# Design review: an antibody Fv against BPSL0761

The target is a BPSL0761 family protein from Burkholderiaceae.

Target sequence: MTTPTERATAVLKTHDFLEMLSRSQDNSVPREIALQAETLLRHYPSELEIELTSRAFPTCWQMPVRRDGS

Starting Fv, numbered sequentially along each chain: VH: QVQLQQSGPRLVRPSQTLSLTCAISGDTIATRDYVWSWIRQSPSRGLEWLGRTFPFFSGINDYAVSVKSRITVNPDTSRNQFTLQLNSVTPEDTALYYCARFHHRYSRDSKNHDYWGQGTLVTVSS VL: QSALTQPASVSGSPGQSITISCTGTSSDIGRYKSVSWYQQHPDKAPKVLLYENSRRPSGVSSRFSGSKSGNTASLTISGLQAEDQADYHCSSKVVNKGYVFGGGTKLTVL

In silico complex, binder last:
Amino acid sequence: MTTPTERATAVLKTHDFLEMLSRSQDNSVPREIALQAETLLRHYPSELEIELTSRAFPTCWQMPVRRDGS
Amino acid sequence: QVQLQQSGPRLVRPSQTLSLTCAISGDTIATRDYVWSWIRQSPSRGLEWLGRTFPFFSGINDYAVSVKSRITVNPDTSRNQFTLQLNSVTPEDTALYYCARFHHRYSRDSKNHDYWGQGTLVTVSS
Amino acid sequence: QSALTQPASVSGSPGQSITISCTGTSSDIGRYKSVSWYQQHPDKAPKVLLYENSRRPSGVSSRFSGSKSGNTASLTISGLQAEDQADYHCSSKVVNKGYVFGGGTKLTVL
């Protein structure tokens, strides 16, 4: 069962993953994949937008509480 | 060229309301790309973020805990501006007040994304 | 109180390199947080030097560079010049706190 925090965390970590793909310069990521990641990022929600969404719909979205060091 | 032009009274008496306006040119306040903030600066506290508005994403504005009970930030999308109102001021609210546009989402563009207004020194004194 | 700690002052001679530190908790400037740096000359508004820890906007000299290790961000100014004499501020976005700023560092060029 996906919790509201797990849902929000998945979206936030997907941003980081897409950013990694779009910035790869060592040819470990095919150029087509990097360009697709860049295209998705241009419209992807920011941490602020997810935070604001979680306030409106807390039963579906909750911001992760991060421990110091994470 | 993005420009944030501030206006408002520079002298406010204790217990009154401090009101400032930030007019924006070269951008639209309703954009998804940026949030619009008020910041103040004093020798004792340095730079202090006060609050923000994000008109694209309707809902509650955010305010610093230190002023939350006294502050309102109001966007006016039709005039492309936003205002600061700080109620019940004391001499400790004397500071240089700035409005600013802050970046919050991904951009590959290397242009300057953050812009600050010119600053308004507000003195709270009898 | 500021959540980010900077030295109150640093100094250097023309041509030298100097580094200004900015330390906070992992929730303020840890592994996944984005730090910005601002330069402020007397009687002027702050001007962004770096965003996303180390990225320079167009028009900012490559003499300014940034890094982050653990919970400490660093601004390095190489080839120090007289016009670099200013106040320098770090900042970060913090969930439920908005923006936090460091206390500022006065750089004196000797």

All structures and binding outcomes here come from a predictive model, and none is measured.

## The heavy loops around target Leu48 and Glu49

Round 1 mutates heavy His104 to Leu. The histidine hydrogen-bonds to target Ser46 and rests against Leu48 and Glu49. The modelled interface deteriorates, so the starting design remains the parent. Leucine reaches target Leu52 and bonds to Ser46 through its backbone, but the pose shifts and polar links to target Glu38, Arg42 and Glu49 break. Histidine's polar ring may help position the loop.

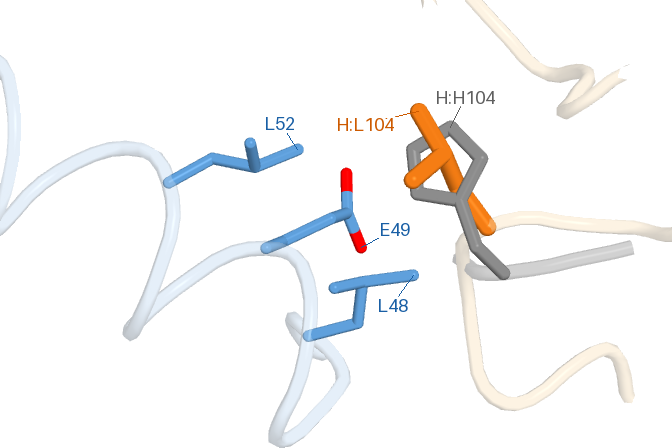
Heavy His104 to Leu by target Leu48, Glu49 and Leu52, with the old side chain in gray overlaid on the new pose, the new one orange and the target blue. These views use one predicted model apiece and draw its polar contacts as dashes; the text follows the consensus of the predictions, so the two can differ.

Round 2 combines heavy Ser58 to Gly and Asn112 to Asp with light Arg55 to Lys and Lys93 to Tyr. Only the arginine is steadily near the target, beside the like-charged Arg23. The variant underperforms in silico and is dropped. Light Lys55 pairs with target Glu19 and light Tyr93 bonds to Glu51, perhaps too little to offset heavy Tyr106 leaving target Glu38 and heavy Arg52 leaving Leu48.

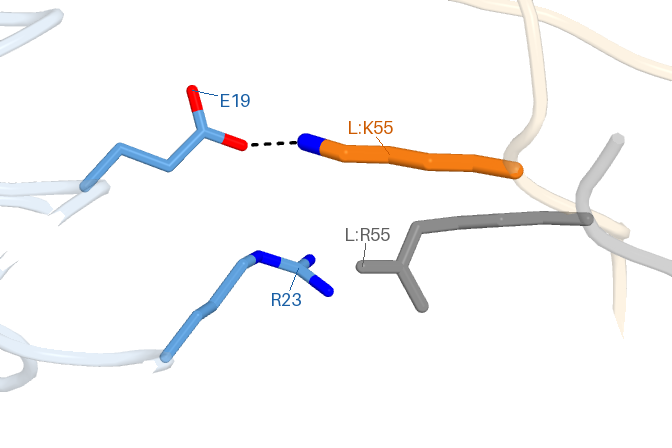
Light Arg55 to Lys beside target Glu19 and Arg23.

Round 3 changes heavy Phe54 to Asn and Ile60 to Tyr, plus light Ser26 to Tyr and Glu52 to Gln. On the target, the phenylalanine covers Leu48 and Leu52, the isoleucine grazes Arg55, the serine meets Asp68 and the glutamate pairs with Arg23. Predicted binding is far weaker, and the parent stays. In a shifted pose, heavy Tyr60 meets target Glu51 and light Gln52 bonds to Glu19, while light Tyr26 loses contact and heavy Asn54 keeps only Leu48. Reduced hydrophobic cover is one possible cause.

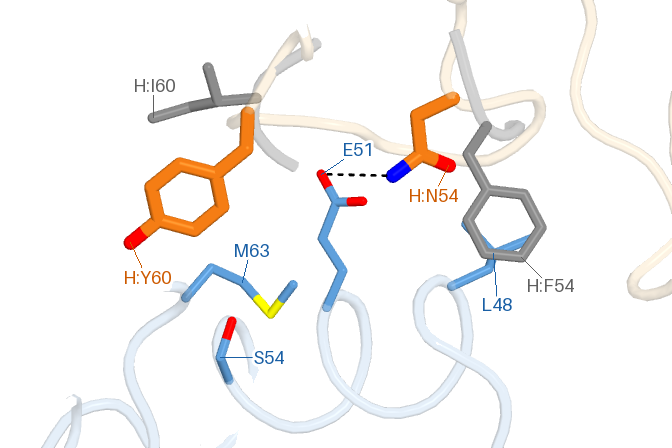
Heavy Ile60 to Tyr and Phe54 to Asn near target Leu48 and Glu51, with the old binder overlaid on the new pose.

## CDR-H3 and its surroundings

Round 4 takes heavy Phe54 to Thr, heavy Tyr106 to Phe and light Arg55 to Ile. The phenylalanine spans the target leucines, the tyrosine bonds to target Glu38 and touches Leu41, and the arginine lies near Arg23. By the model, this variant is less likely to bind, and it is discarded. Threonine only skims target Leu48. Heavy Phe106 touches target Glu19 and Leu41 but has no hydroxyl for Glu38, which also loses its salt bridge to heavy Arg108. Either site could be responsible.

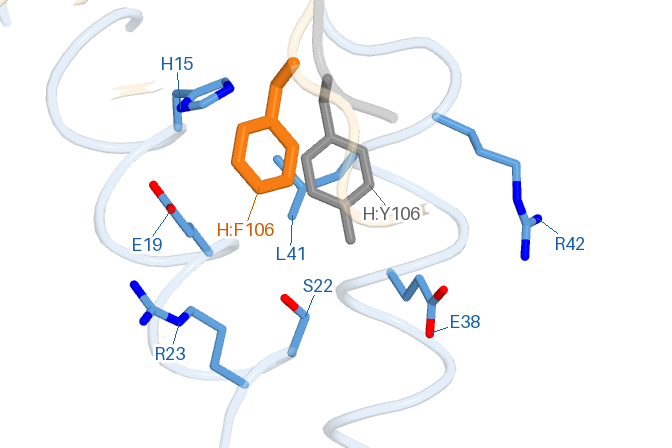
Heavy Tyr106 to Phe among target Glu19, Glu38 and Leu41.

Round 5 mutates heavy Arg32 to Lys, Phe57 to Leu and Arg105 to Phe, with light Ser26 to Met. The arginines bond to the target backbone at His43 and Arg42 respectively, the first also pairing with Glu49. The phenylalanine touches target Glu49 and Leu52, and the serine Asp68. The modelled interface deteriorates sharply, and nothing is kept. Heavy Leu57 holds target Leu52 and light Met26 finds Arg66, but the pose moves and both arginines' bonds vanish, suggesting lost polar anchoring.

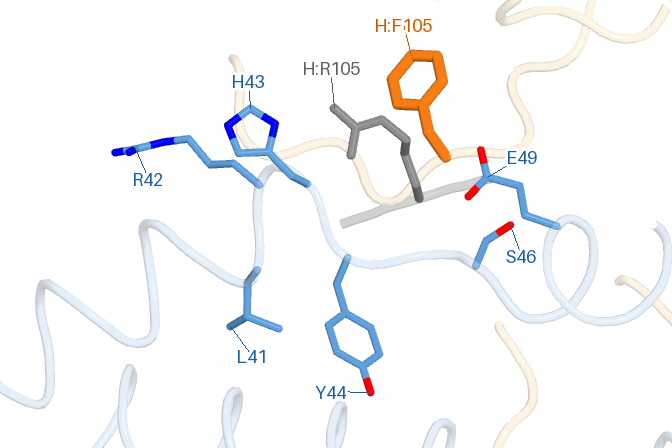
Heavy Arg105 to Phe near target Arg42, Ser46 and Glu49.

Round 6 changes heavy Arg108 to Tyr, at a position salt-bridged to target Glu38. The variant is predicted to bind more weakly and is set aside. The new ring bonds to target His15 and lies on Leu41, while heavy Tyr106 loses Glu38 and Leu41. The tyrosines may compete for one patch.

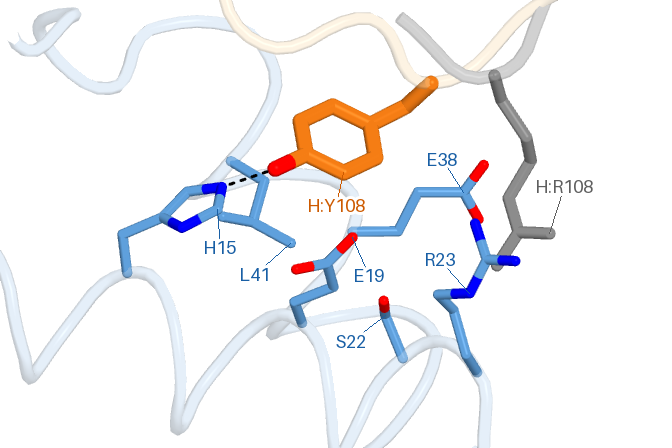
Heavy Arg108 to Tyr with target His15, Glu38 and Leu41.

Round 7 combines heavy Arg105 to Ser, heavy Tyr106 to Met and light Asn96 to Ile. The originals hydrogen-bond to target Arg42, Glu38 and Glu51, respectively. The model finds binding far less likely, so the parent stands. No reliable pose emerges, leaving no contacts to tell the mutations apart.

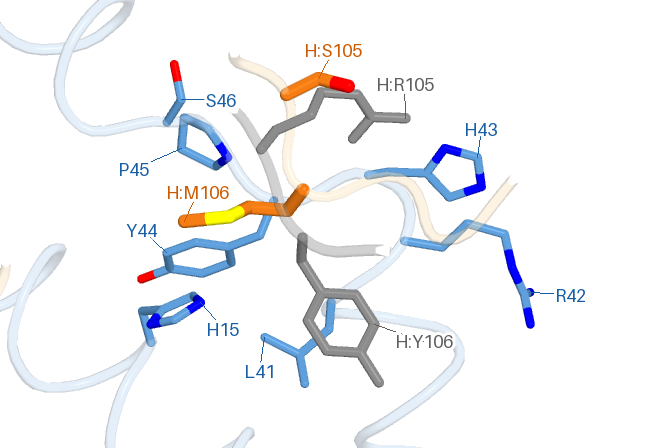
Heavy Tyr106 to Met and Arg105 to Ser near target Leu41 and Arg42.

## CDR-H1, CDR-H2 and the light loops

Round 8 mutates heavy Val35 to Gly, where the valine only brushes target Leu48. The variant underperforms severely in silico and is dropped. The model cannot place it with confidence. So slight a contact does not explain this, though valine may support the surrounding loops in a way flexible glycine cannot.

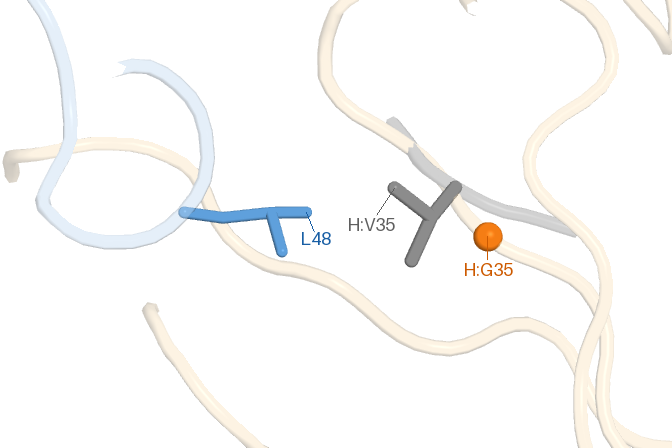
Heavy Val35 to Gly beside target Leu48.

Round 9 mutates light Asn96 to Tyr, where the backbone hydrogen-bonds to target Glu51. The modelled interface improves, and this becomes the parent. Tyrosine keeps that bond, lies against target Glu51 and Met63, and bonds to the Met63 backbone. A large ring with a polar tip probably fills space that asparagine leaves open. Light Lys33 also switches from target Glu47 to Glu19.

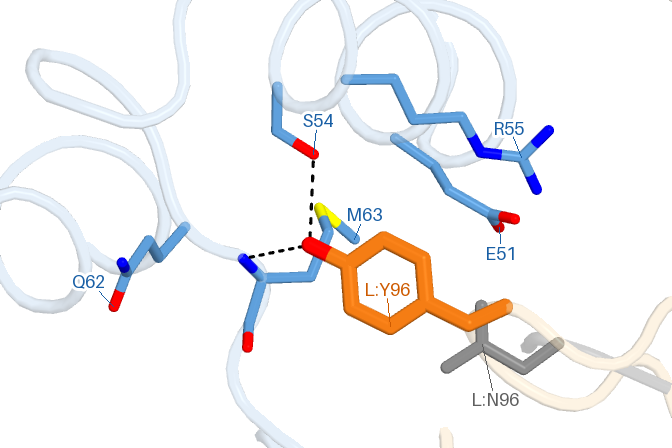
Light Asn96 to Tyr with target Glu51 and Met63.

Round 10 tries heavy Phe54 to Ile, replacing the ring over target Leu48 and Leu52. Predicted binding weakens, so phenylalanine stays. Isoleucine holds only Leu52, heavy Arg52 also leaves target Leu48, and heavy Arg32 loses its bonds to the target backbone. Hydrophobicity without the ring's reach appears insufficient.

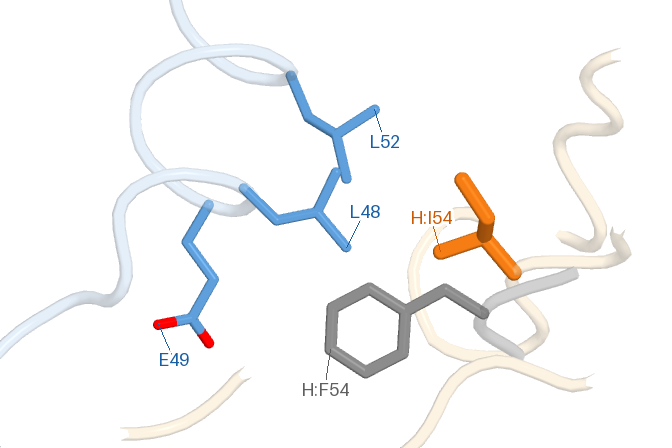
Heavy Phe54 to Ile by target Leu48, Glu49 and Leu52.

Round 11 joins heavy Ser58 to Gly with light Arg31 to Tyr and Arg55 to Lys. The serine has no lasting contact, while light Arg31 pairs with target Glu47 and light Arg55 touches Arg23. In silico performance is about level, and the parent is retained. Tyrosine rests on target Glu47 and Pro64, lysine pairs with Glu19, and heavy Arg52 leaves Leu48. Gains and losses may cancel.

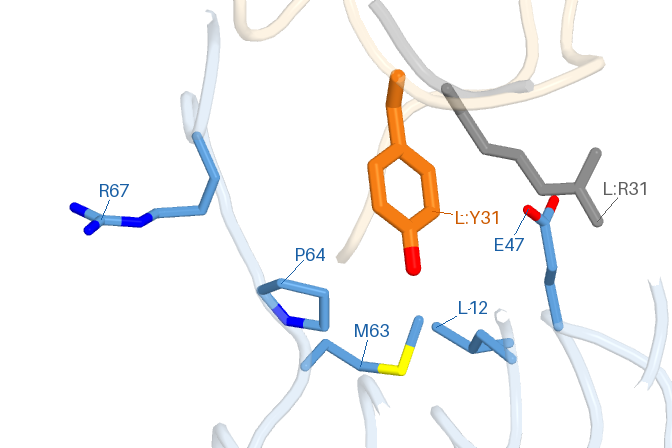
Light Arg31 to Tyr near target Glu47 and Pro64.

Round 12 tests heavy Phe54 to Asn alone, again over target Leu48 and Leu52. The variant is far less likely to bind, by the model, and is rejected. It has no dependable pose to inspect, but a small polar amide is presumably a poor partner for leucines.

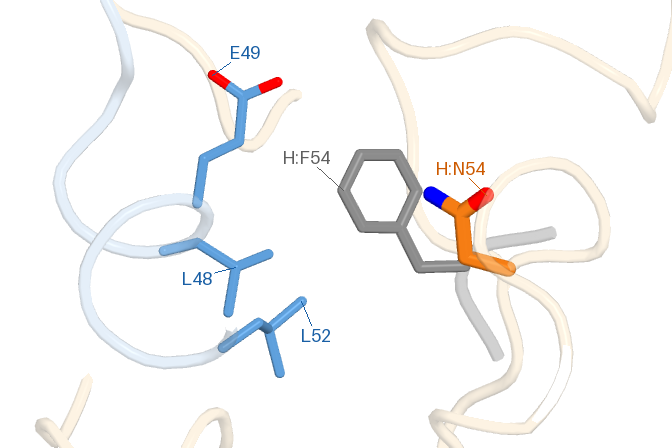
Heavy Phe54 to Asn, overlaid on the parent's pose, with target Leu48 and Leu52.

## The acidic patch and the rim

Round 13 changes heavy Lys111 to Arg and Asn112 to Ala, plus light Arg31 to Tyr and Tyr32 to Arg. Neither heavy residue holds the target steadily, while light Arg31 pairs with target Glu47 and light Tyr32 touches Asp16. The variant is predicted to bind more tightly, and all four mutations carry forward. Light Arg32 bridges target Asp16 and Glu47, light Tyr31 bonds to Glu47, and heavy Arg111 pairs with Glu19. Light Lys33 and Lys93 gain salt bridges to the same patch. Better charge matching is the likely reason, though no mutation is isolated.

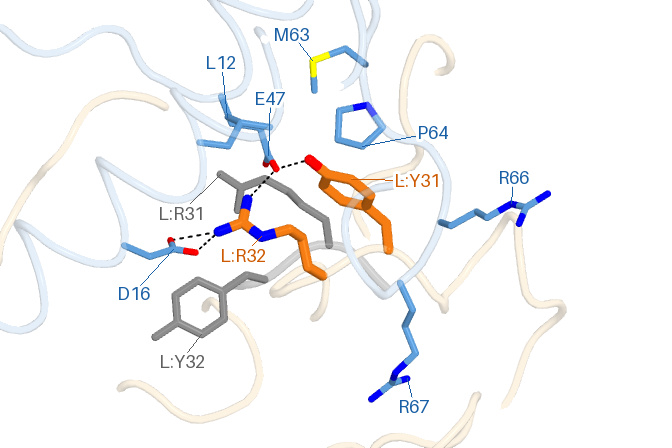
Light Arg31 to Tyr and Tyr32 to Arg with target Asp16 and Glu47.

Round 14 makes heavy Thr31 to Asn, heavy Ser110 to Pro and light Val35 to Ala, all at positions without stable target contact. It outperforms the parent in silico and replaces it. The new residues also lack such contact. Elsewhere, heavy Phe56 gains target Leu52, heavy Tyr106 gains His15, and heavy Arg105 takes over Glu49 from heavy Arg32, while some other packing is lost. The effect may be indirect, through loop shape.

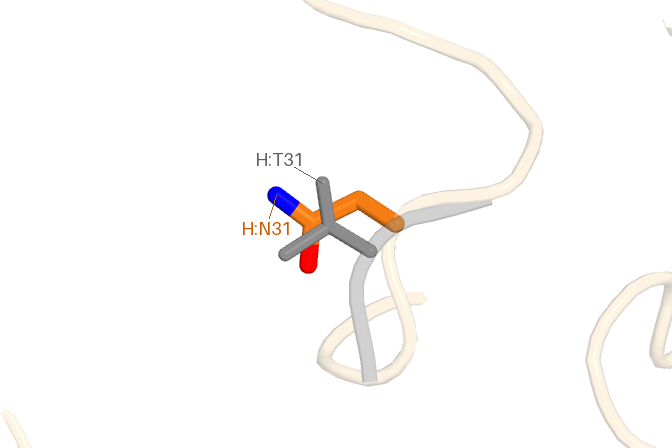
Heavy Thr31 to Asn, with no target residue close enough to draw.

Round 15 mutates heavy Phe54 to Ile and Arg111 to Ser, with light Arg32 to Gln and Arg55 to Ser. The ring covers the target leucines, light Arg32 pairs with target Asp16 and Glu47, and the other arginines pair with Glu19. The modelled interface deteriorates, and the parent stays. Isoleucine again holds only target Leu52, the serines lose contact, and glutamine makes only glancing contacts. Lost charge pairing and lost packing could both contribute.

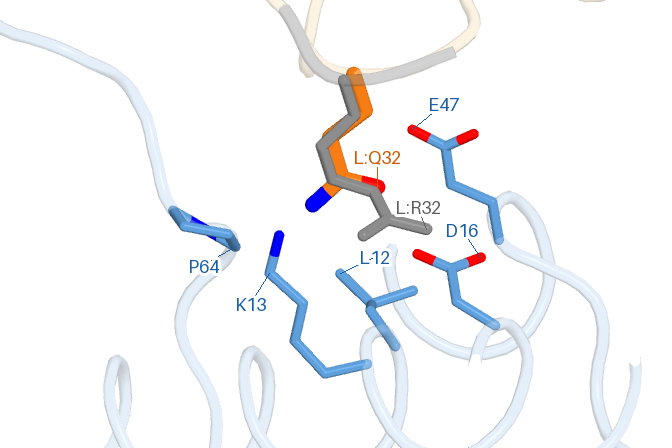
Light Arg32 to Gln near target Leu12, Asp16 and Glu47.

Round 16 changes light Ser54 to Asp, at a CDR-L2 position with no persistent target contact. Predicted binding is essentially unchanged, and serine is retained. Aspartate finds no partner either, probably being too distant to matter.

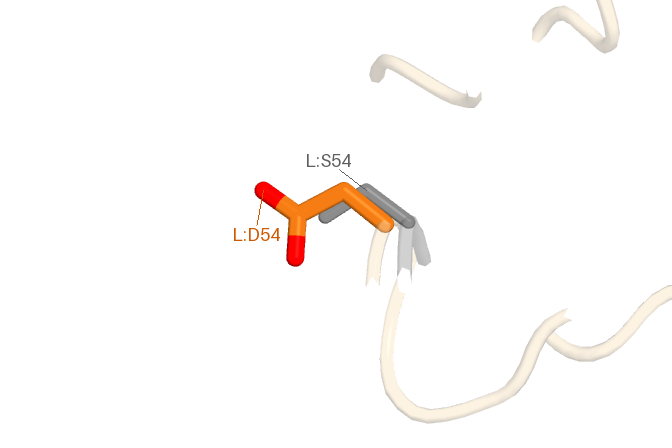
Light Ser54 to Asp, with no target residue within drawing range.

Round 17 changes the adjacent light Asn53 to Val, where the asparagine likewise does not engage the target. The model rates binding about equally likely, so the parent stands. Valine also stays clear, and heavy Arg111 moves away from target Arg23 without evident benefit.

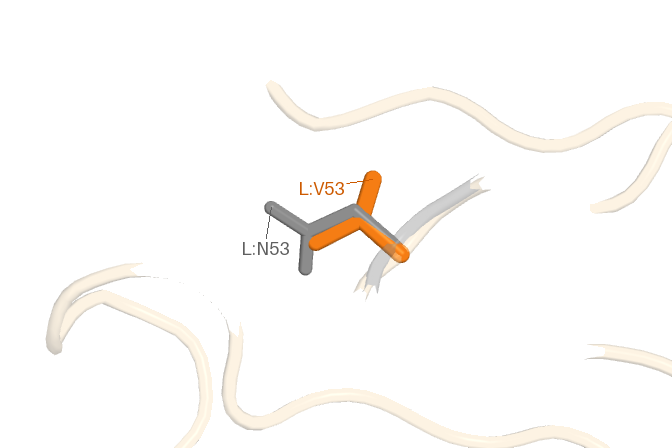
Light Asn53 to Val, with no target residue near enough to show.

## The whole interface

The best design comes from round 14 and also carries the mutations of rounds 9 and 13. By the model, it is far more likely to bind than the start, and its interface is confidently predicted.

Final sequence: VH: QVQLQQSGPRLVRPSQTLSLTCAISGDTIANRDYVWSWIRQSPSRGLEWLGRTFPFFSGINDYAVSVKSRITVNPDTSRNQFTLQLNSVTPEDTALYYCARFHHRYSRDPRAHDYWGQGTLVTVSS VL: QSALTQPASVSGSPGQSITISCTGTSSDIGYRKSASWYQQHPDKAPKVLLYENSRRPSGVSSRFSGSKSGNTASLTISGLQAEDQADYHCSSKVVYKGYVFGGGTKLTVL

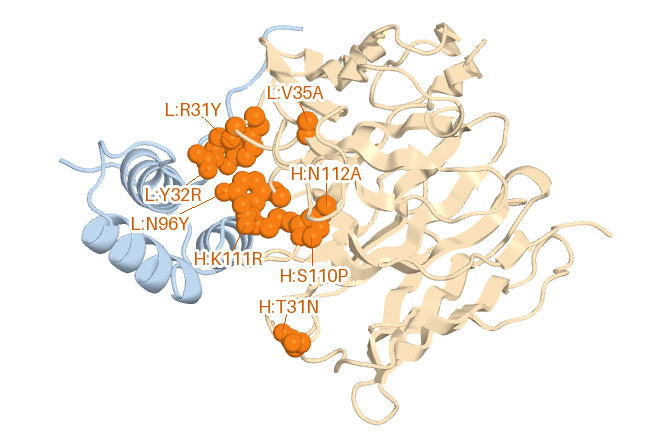
The final complex, with the target pale blue, the binder pale orange and side chains that differ from the start as orange spheres.

The predictions favor aromatic cover over target Leu48 and Leu52, centred on heavy Phe54 and supported by heavy Phe56 and Phe57. They favor rings that can also hydrogen-bond: heavy His104 at target Ser46, heavy Tyr106 at Glu38, light Tyr31 at Glu47, and light Tyr96 at Ser54 and Met63. The target's acids are matched by positive side chains, with light Arg32, Lys33 and Lys93 facing Asp16 and Glu47, heavy Arg111 and light Arg55 facing Glu19, and heavy Arg105 facing Glu49.

The predictions disfavor smaller or polar replacements for heavy Phe54, glycine at heavy 35, leucine at heavy 104 and tyrosine at heavy 108. Combinations that strip polar contacts from CDR-H3 also fare poorly, while the mutations tried at light 53 and 54 make little computed difference.